Client: The target is an EthD domain-containing protein from Chloroflexota, and my binder is a nanobody.

Target sequence: MKLIALYKEPPDPAAFEKAYFNTHLPLIAKVPGLRRTAITRIRRTLVGDGYSLMAEMYFQDDEVFKAAMKSPEMEAAGDNLNSFADGLVTMMFGAE

Starting binder: QLQLQESGPGLVKPSETLSLTCTVSGGSIRDSGYYWSWIRQPPGKGLEWIGHIYNMRGTNYNPSLKNRVTISVDTSKNQFSLKLSSVTAADTAVYYCAREDVFERTEDSRGQGTLVTVSS

The predicted pose of the binder on its target:
């Protein structure tokens, strides 16, 4: 099971980079049951709306994922995300 | 125990804006993993999903109501609200607020509902 976040180009890329990597990712790392985080820097959009960053957060199974999504640690990460990325993120979850 | 309570005017004139508020108690509007939703049931008809907000930031709306709907959150009051503009008699319904689990796609709590009549 994984949580996927796609980010549009931020209005201030330097500020976004600082907030994301210095604050947001450490908060994500506290989420219970998180096995791996994969960050993709998107270099070019071939067709469709453009994104600049993709994050994938991996969990062992549905039960671990459901508990993580309802955790205080995930709430804190979401609150932090809203403070610097409001209007930029599209989120979805799915299975490998 | 999570509780949801709708409040707002029961009578709205045609062409005006319907405005409802859902007050959440026994839980937090900031809780992750949930949709906070507005649903309605017109007289003699089935339930119609109006829209929802996810984690205070992402809204999705019923395409049939698209440009008339706004859902918003007031975290300081632990509330979320519905505005439906340019109402007609077709918008007469019992309106419900609900919390939905994003995994089960089911309501785990729903308000008692409030009747809103659109009449001149």
């Amino acid at each position: 099971m994984k949580l996927i976040a796609l980010y549009k180009e931020p209005p201030d890329p330097a500020a976004f980079e600082k907030a994301y990597f210095n604050t947001h990712l450490p908060l994500i790392a506290k989420v219970p049951g998180l096995r791996r985080t994969a960050i993709t820097r998107i270099r070019r959009t071939l067709v469709g709306d453009g994104y600049s960053l993709m994050a994938e957060m991996y969990f062992q199974d549905d039960e671990v994922f459901k508990a993580a999504m309802k955790s205080p640690e995930m709430e804190a990460a979401g609150d932090n995300l809203n403070s610097f990325a409001d209007g930029l993120v599209t989120m979805m979850f799915g299975a490998e | 125990q999570l509780q949801l309570q709708e409040s707002g005017p029961g009578l709205v004139k045609p062409s005006e804006t319907l405005s409802l508020t859902c007050t959440v108690s026994g839980g937090s509007i900031r809780d992750s993993g949930y949709y906070w939703s507005w649903i309605r049931q017109p007289p003699g008809k089935g339930l119609e999903w109006i829209g929802h907000i996810y984690n205070m930031r992402g809204t999705n709306y019923n395409p049939s109501l698209k440009n008339r709907v706004t859902i918003s959150v007031d975290t300081s009051k632990n509330q979320f609200s519905l505005k439906l503009s340019s109402v007609t008699a077709a918008d007469t319904a019992v309106y419900y607020c609900a919390r939905e689990d994003v995994f089960e796609r089911t309501e785990d709590s729903r308000g008692q509902g409030t009747l809103v009549t659109v009449s001149s």

Where do they meet?

Consultant: At a mostly helical site running from target Asp62 to Asn82, with neighbouring strands. The structures and binding outcomes are all computational estimates, and none has been measured. Numbering is sequential along each chain and follows no antibody scheme. Each mutant is built on and compared with the incumbent, the best design so far.

Client: Binder Tyr54, in CDR2, only grazes target Met69. Should a mutant with arginine in place of Tyr54 bind worse than the starting design?

Consultant: Yes, it is predicted to bind worse, so tyrosine stays. No reliable bound arrangement emerges, which leaves the cause uncertain, though a charge may be unwelcome beside the nonpolar methionine.

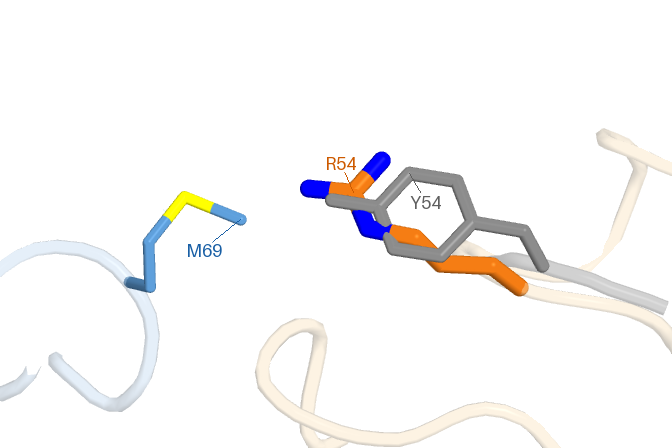
Arginine in place of binder Tyr54 near target Met69, with the old side chain gray, the new one orange and the target's residues blue. The close-ups each come from a single predicted structure, whose polar contacts are dashed; only those that persist from model to model count as bonds in the text.

Client: Binder Ser32, in CDR1, hydrogen-bonds to the backbone of target Met69. Does aspartate in place of Ser32 make the binder stick better?

Consultant: No, computed binding is worse, and serine stays. The mutant cannot be placed with confidence. Aspartate lacks serine's hydrogen-bond donor, and its charge may be repelled by nearby target Glu75.

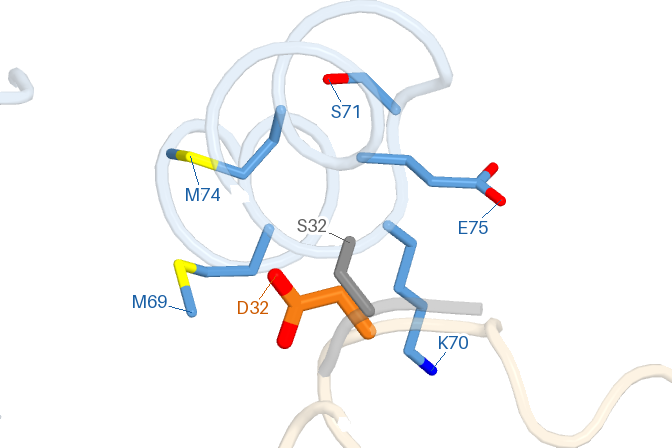
Aspartate in place of binder Ser32, with target Met69, Met74 and Glu75.

Client: Binder Phe103, in CDR3, rests against target Phe65, Lys66, Met69, Lys70 and Phe93. Can you help me understand the effect of asparagine in place of Phe103?

Consultant: Predicted recognition suffers, so the substitution is dropped. There is no dependable structure to inspect, but a small polar amide is probably a poor replacement for a ring in these largely nonpolar surroundings.

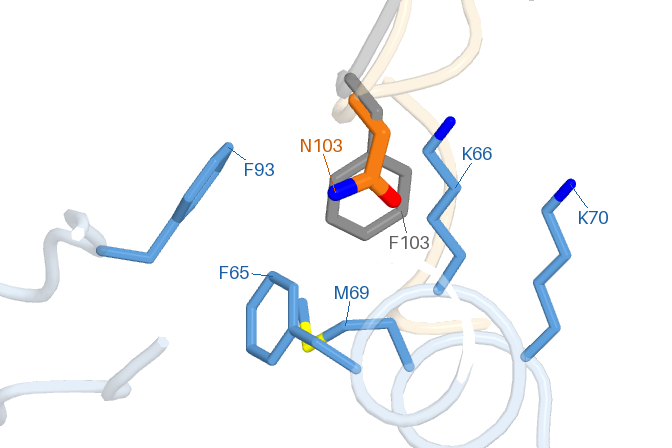
Asparagine in place of binder Phe103, with target Phe65, Met69 and Phe93.

Client: Binder Asp101, also in CDR3, forms a salt bridge with target Lys70. Briefly, what does tyrosine in place of Asp101 do to binding?

Consultant: Essentially nothing in the prediction, so the incumbent stands. Tyrosine only brushes Lys70, while binder Ser32 trades its hydrogen bond to target Met69 for packing against it. This suggests the salt bridge brings little net benefit.

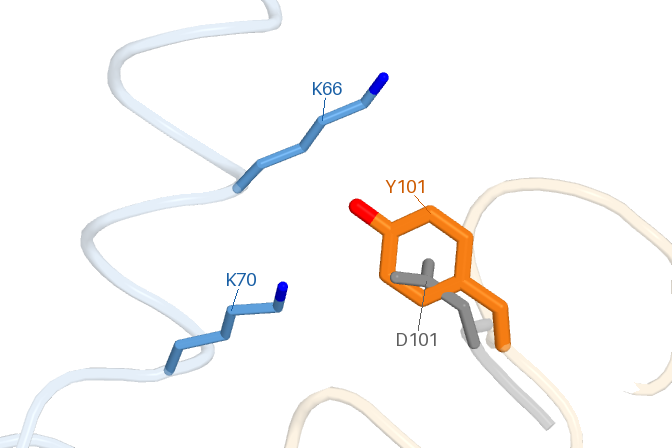
Tyrosine in place of binder Asp101, with target Lys66 and Lys70.

Client: Binder Met56, in CDR2, lightly contacts target Asp79 and Asn82. How does arginine in place of Met56 alter recognition?

Consultant: Modelled recognition is about the same, and methionine stays. Arginine does form a salt bridge with Asp79, but the attraction may only repay the cost of drawing both charges away from water.

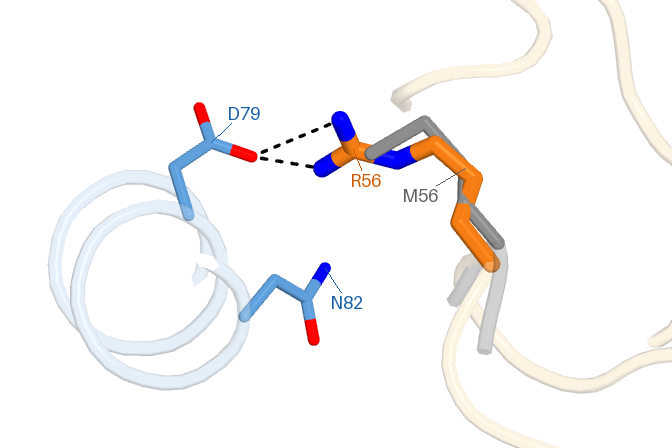
Arginine in place of binder Met56, with target Asp79 and Asn82.

Client: Back to the binder ring that lies against target Phe65, Met69, Phe93 and the lysines. How would you rate aspartate in place of Phe103?

Consultant: Harmful, most likely: predicted binding falls, and phenylalanine stays. No trustworthy complex emerges. Any attraction to target Lys66 or Lys70 apparently cannot make up for losing the ring's packing.

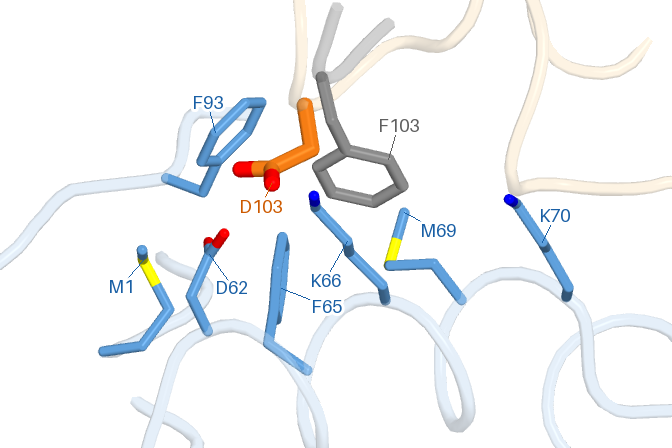
Aspartate in place of binder Phe103, with target Phe65, Lys66, Lys70 and Phe93.

Client: Binder Ser32 still has its hydrogen bond to the target's Met69 backbone. Should threonine in place of Ser32 weaken binding?

Consultant: No, it is expected to bind about as well as the incumbent, which stays. Threonine preserves the hydrogen bond and adds contact with target Glu75. The shared hydroxyl probably does the same job, with the extra methyl adding little.

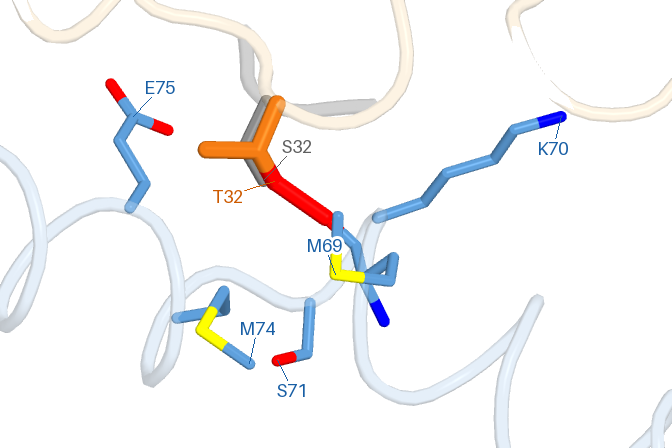
Threonine in place of binder Ser32, with target Met69 and Glu75.

Client: Does arginine in place of Phe103, the binder residue beside target Phe65, Phe93 and the lysines, give a better grip?

Consultant: No, predicted binding worsens, so it is set aside. The bound geometry is uncertain. Arginine is large, but it probably cannot mimic a nonpolar ring, and target Lys66 and Lys70 may repel it.

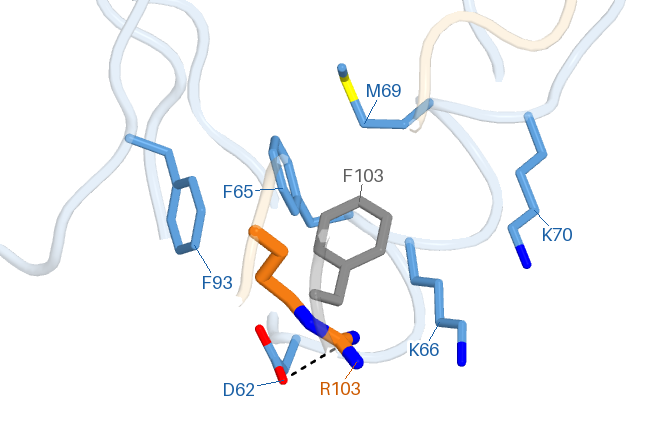
Arginine in place of binder Phe103, with target Phe65, Lys66, Lys70 and Phe93.

Client: I wonder about the binder's salt bridge to target Lys70 again. What is the effect of glutamate in place of Asp101?

Consultant: Predicted recognition improves greatly, and this mutant becomes the incumbent. Glutamate itself hardly contacts Lys70, and the gains appear in CDR1. Binder Ser28 hydrogen-bonds to target Glu75, binder Gly33 makes a backbone-to-backbone hydrogen bond with target Met69, and binder Ser32 exchanges its hydrogen bond to Met69 for packing. The longer acid may let the binder settle differently, in a way tyrosine does not, but its own contacts do not explain the gain.

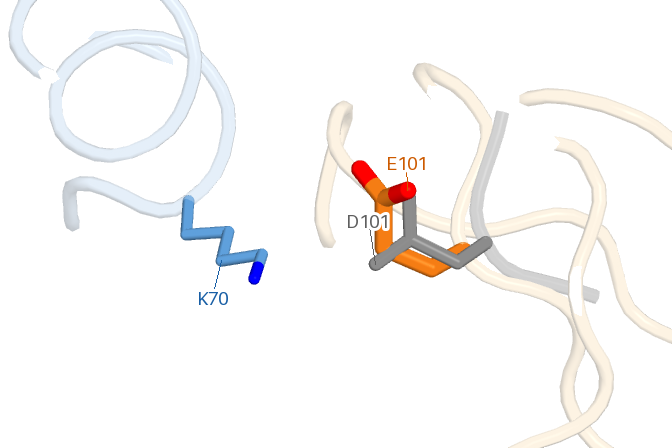
Glutamate in place of binder Asp101, with target Lys70.

Client: So binder Ser32 now leans on target Met69. In short, phenylalanine in place of Ser32 and binding?

Consultant: It improves computed binding and joins Glu101 in the incumbent. Phe32 nestles against target Met69, Met74, Gly78 and Met91, and its backbone hydrogen-bonds to that of Met69. Flexible, nonpolar methionines suit an aromatic ring, which probably fills space that serine leaves open.

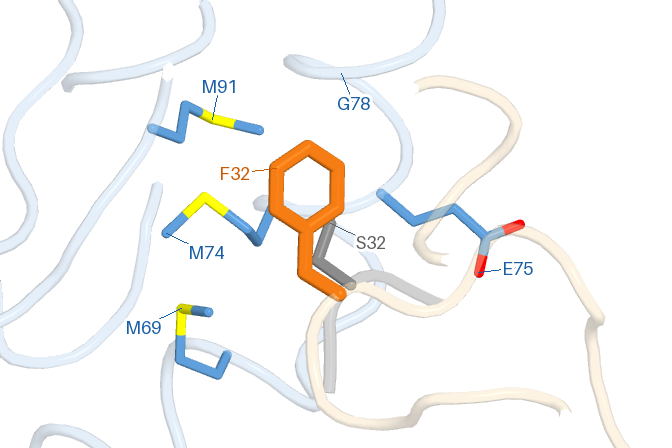
Phenylalanine in place of binder Ser32, with target Met69, Met74, Gly78 and Met91.

Client: Next door, binder Gly33 shares a backbone hydrogen bond with target Met69. How does isoleucine in place of Gly33 change recognition?

Consultant: Modelled recognition worsens sharply, so glycine stays. Isoleucine contacts target Met69 and Lys70, but binder Ser28 loses its bond to target Glu75, and binder Arg30 and Asp31 lose their packing against target Asp79 and Lys70, respectively. The branched side chain probably levers the loop out of position.

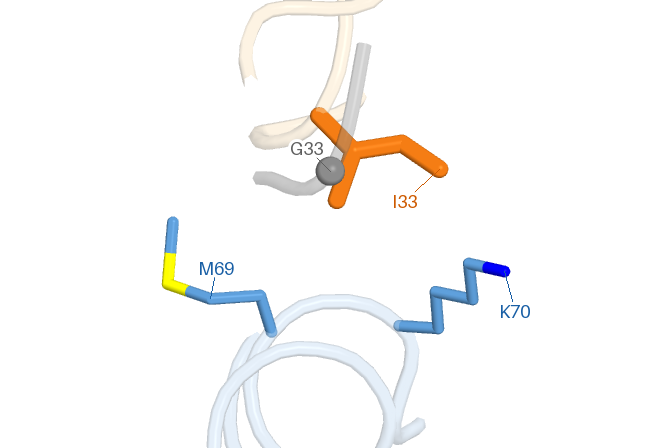
Isoleucine in place of binder Gly33, with target Met69 and Lys70.

Client: Binder Asp31 lies against target Lys70, close to the like charge of target Glu75. How do you rate asparagine in place of Asp31?

Consultant: Beneficial, by the prediction, and it is carried forward with Phe32 and Glu101. Asparagine keeps the packing and hydrogen-bonds to the Lys70 backbone, although binder Phe32 loses its backbone bond to target Met69. The amide likely relieves repulsion and supplies a donor at nearly the same size.

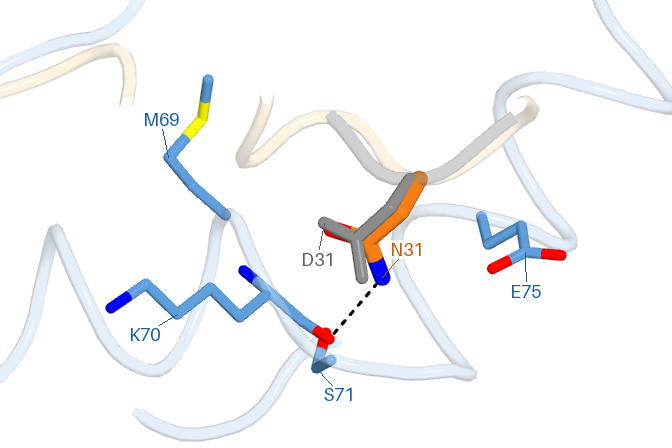
Asparagine in place of binder Asp31, with target Lys70 and Glu75.

Client: Given that packing and hydrogen bond at target Lys70, should glutamine in place of binder Asn31 do worse than the incumbent?

Consultant: Yes, predicted binding is far worse, and asparagine stays. Glutamine retains the hydrogen bond but loses the packing. Its extra methylene may spoil a close fit, though that modest contact change hardly explains so large a drop.

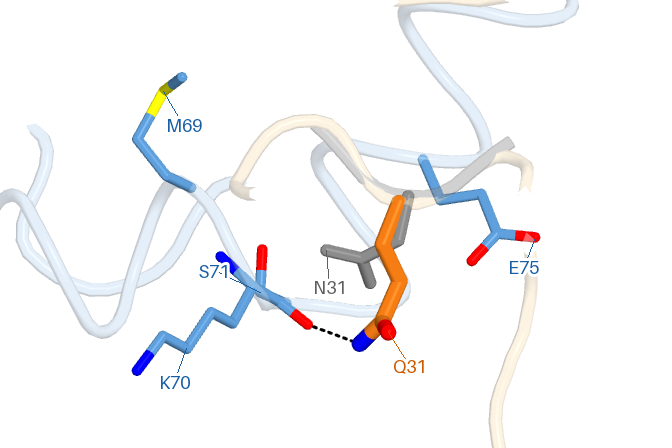
Glutamine in place of binder Asn31, with target Lys70 and Glu75.

Client: In the incumbent, binder Phe103 touches target Met1, Asp62, Phe65, Lys66 and Phe93. Does tyrosine in place of Phe103 strengthen binding?

Consultant: No, expected binding stays roughly where it is, so phenylalanine remains. Tyrosine keeps those contacts and adds a hydrogen bond to Asp62. Taken with the other substitutions here, that suggests the aromatic ring is what counts.

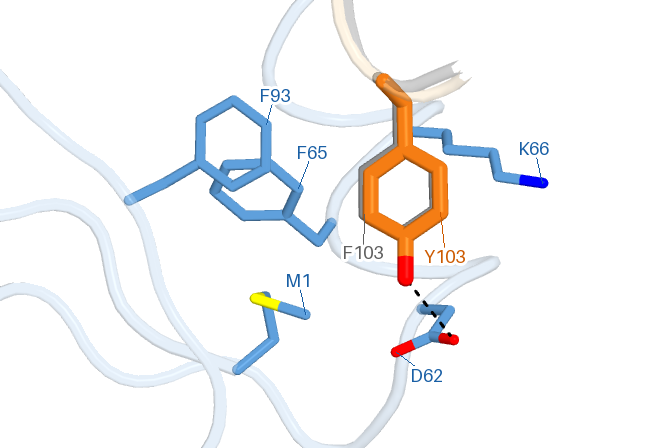
Tyrosine in place of binder Phe103, with target Asp62, Phe65 and Phe93.

Client: Could you explain the effect of histidine in place of Asn31, the binder residue that sits against target Lys70 and bonds to its backbone?

Consultant: Computed recognition suffers badly, and the incumbent holds. Histidine contacts target Lys70, Met74 and Glu75, and its hydrogen bond goes to the backbone of target Ser71. Binder Ser28 rearranges its contacts, while binder Arg30 loses its packing and salt bridge with Glu75. As with glutamine, a larger residue seems to fit poorly.

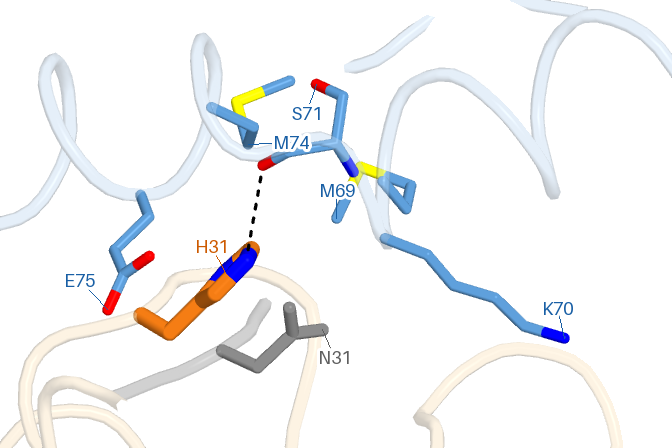
Histidine in place of binder Asn31, with target Lys70, Ser71, Met74 and Glu75.

Client: Binder Arg30 lies along target Glu75 and Asp79, forming salt bridges with both. How does glutamate in place of Arg30 alter recognition?

Consultant: Predicted recognition worsens, so arginine stays. Glutamate still touches Glu75, but puts a negative charge near both acids, probably turning attraction into repulsion.

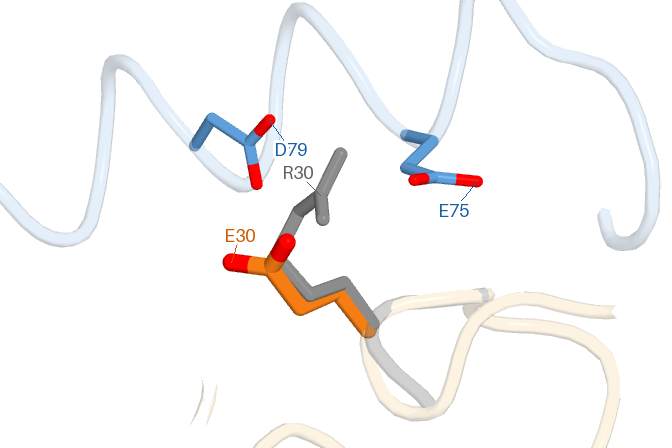
Glutamate in place of binder Arg30, with target Glu75 and Asp79.

Client: Binder Arg57, in CDR2, hydrogen-bonds to target Asn82 and rests on target Val89. What is your rating of lysine in place of Arg57?

Consultant: Neutral, most likely: modelled binding is similar, and arginine is retained. Lysine exchanges those contacts for a salt bridge with target Asp86, which may roughly balance their loss.

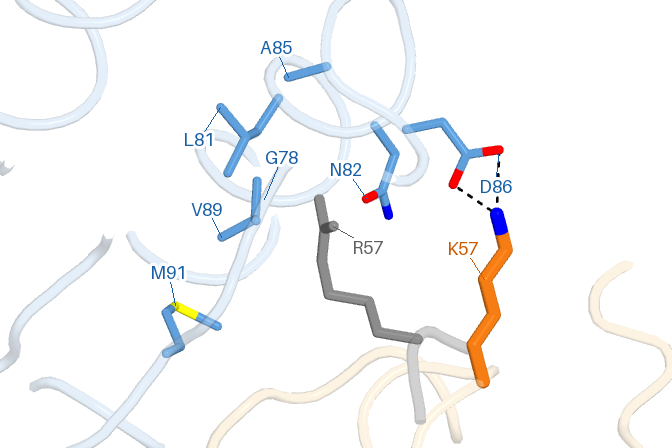
Lysine in place of binder Arg57, with target Asn82, Asp86 and Val89.

Client: Binder Tyr34, in CDR1, lies against target Lys70. Should a mutant with arginine in place of Tyr34 bind worse than the incumbent?

Consultant: Yes, it is predicted to bind far worse, so tyrosine stays. Arginine still contacts Lys70, but brings a positive charge beside it. Repulsion is the likely cause, where a neutral ring can lie comfortably along the lysine.

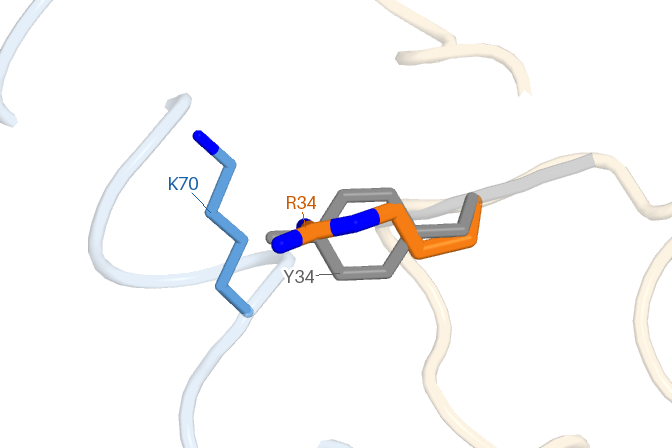
Arginine in place of binder Tyr34, with target Lys70.

Client: Which design comes out best overall?

Consultant: The one with asparagine in place of Asp31, phenylalanine in place of Ser32 and glutamate in place of Asp101. It is predicted to bind far better than the start, with a confidently modelled interface.

Its sequence is: QLQLQESGPGLVKPSETLSLTCTVSGGSIRNFGYYWSWIRQPPGKGLEWIGHIYNMRGTNYNPSLKNRVTISVDTSKNQFSLKLSSVTAADTAVYYCAREEVFERTEDSRGQGTLVTVSS

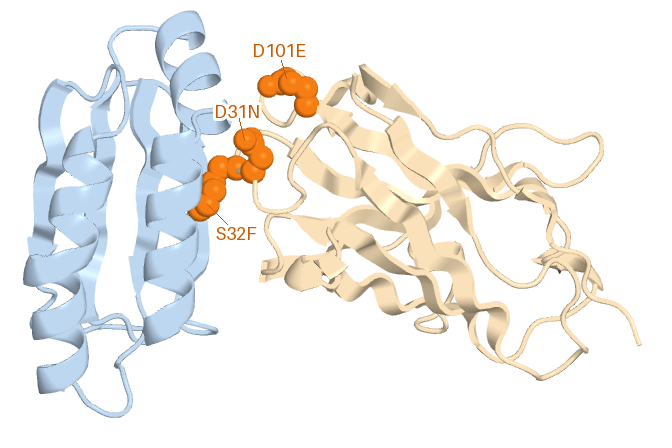
The whole final complex, with the target pale blue, the binder pale orange and the substituted binder side chains Asn31, Phe32 and Glu101 as orange spheres.

Client: What does this target want from a binder, then?

Consultant: The predictions favor an interface carried by CDR1 and CDR3, each with an aromatic anchor. Phenylalanine at binder position 32 covers target Met69, Met74 and Met91, while phenylalanine or tyrosine at 103 meets target Phe65 and Phe93. Around target Lys70, they favor a compact, neutral asparagine at binder position 31, glycine at 33, tyrosine at 34 and glutamate at 101. Arginine at binder position 30 complements target Glu75 and Asp79. Binder positions 56 and 57 look more tolerant, and new salt bridges there bring no clear gain.

On the binder, the predictions argue against losing the ring at 103, adding bulk at 31 or 33, placing an acid at 30 or 32, and putting arginine at 34 or 54.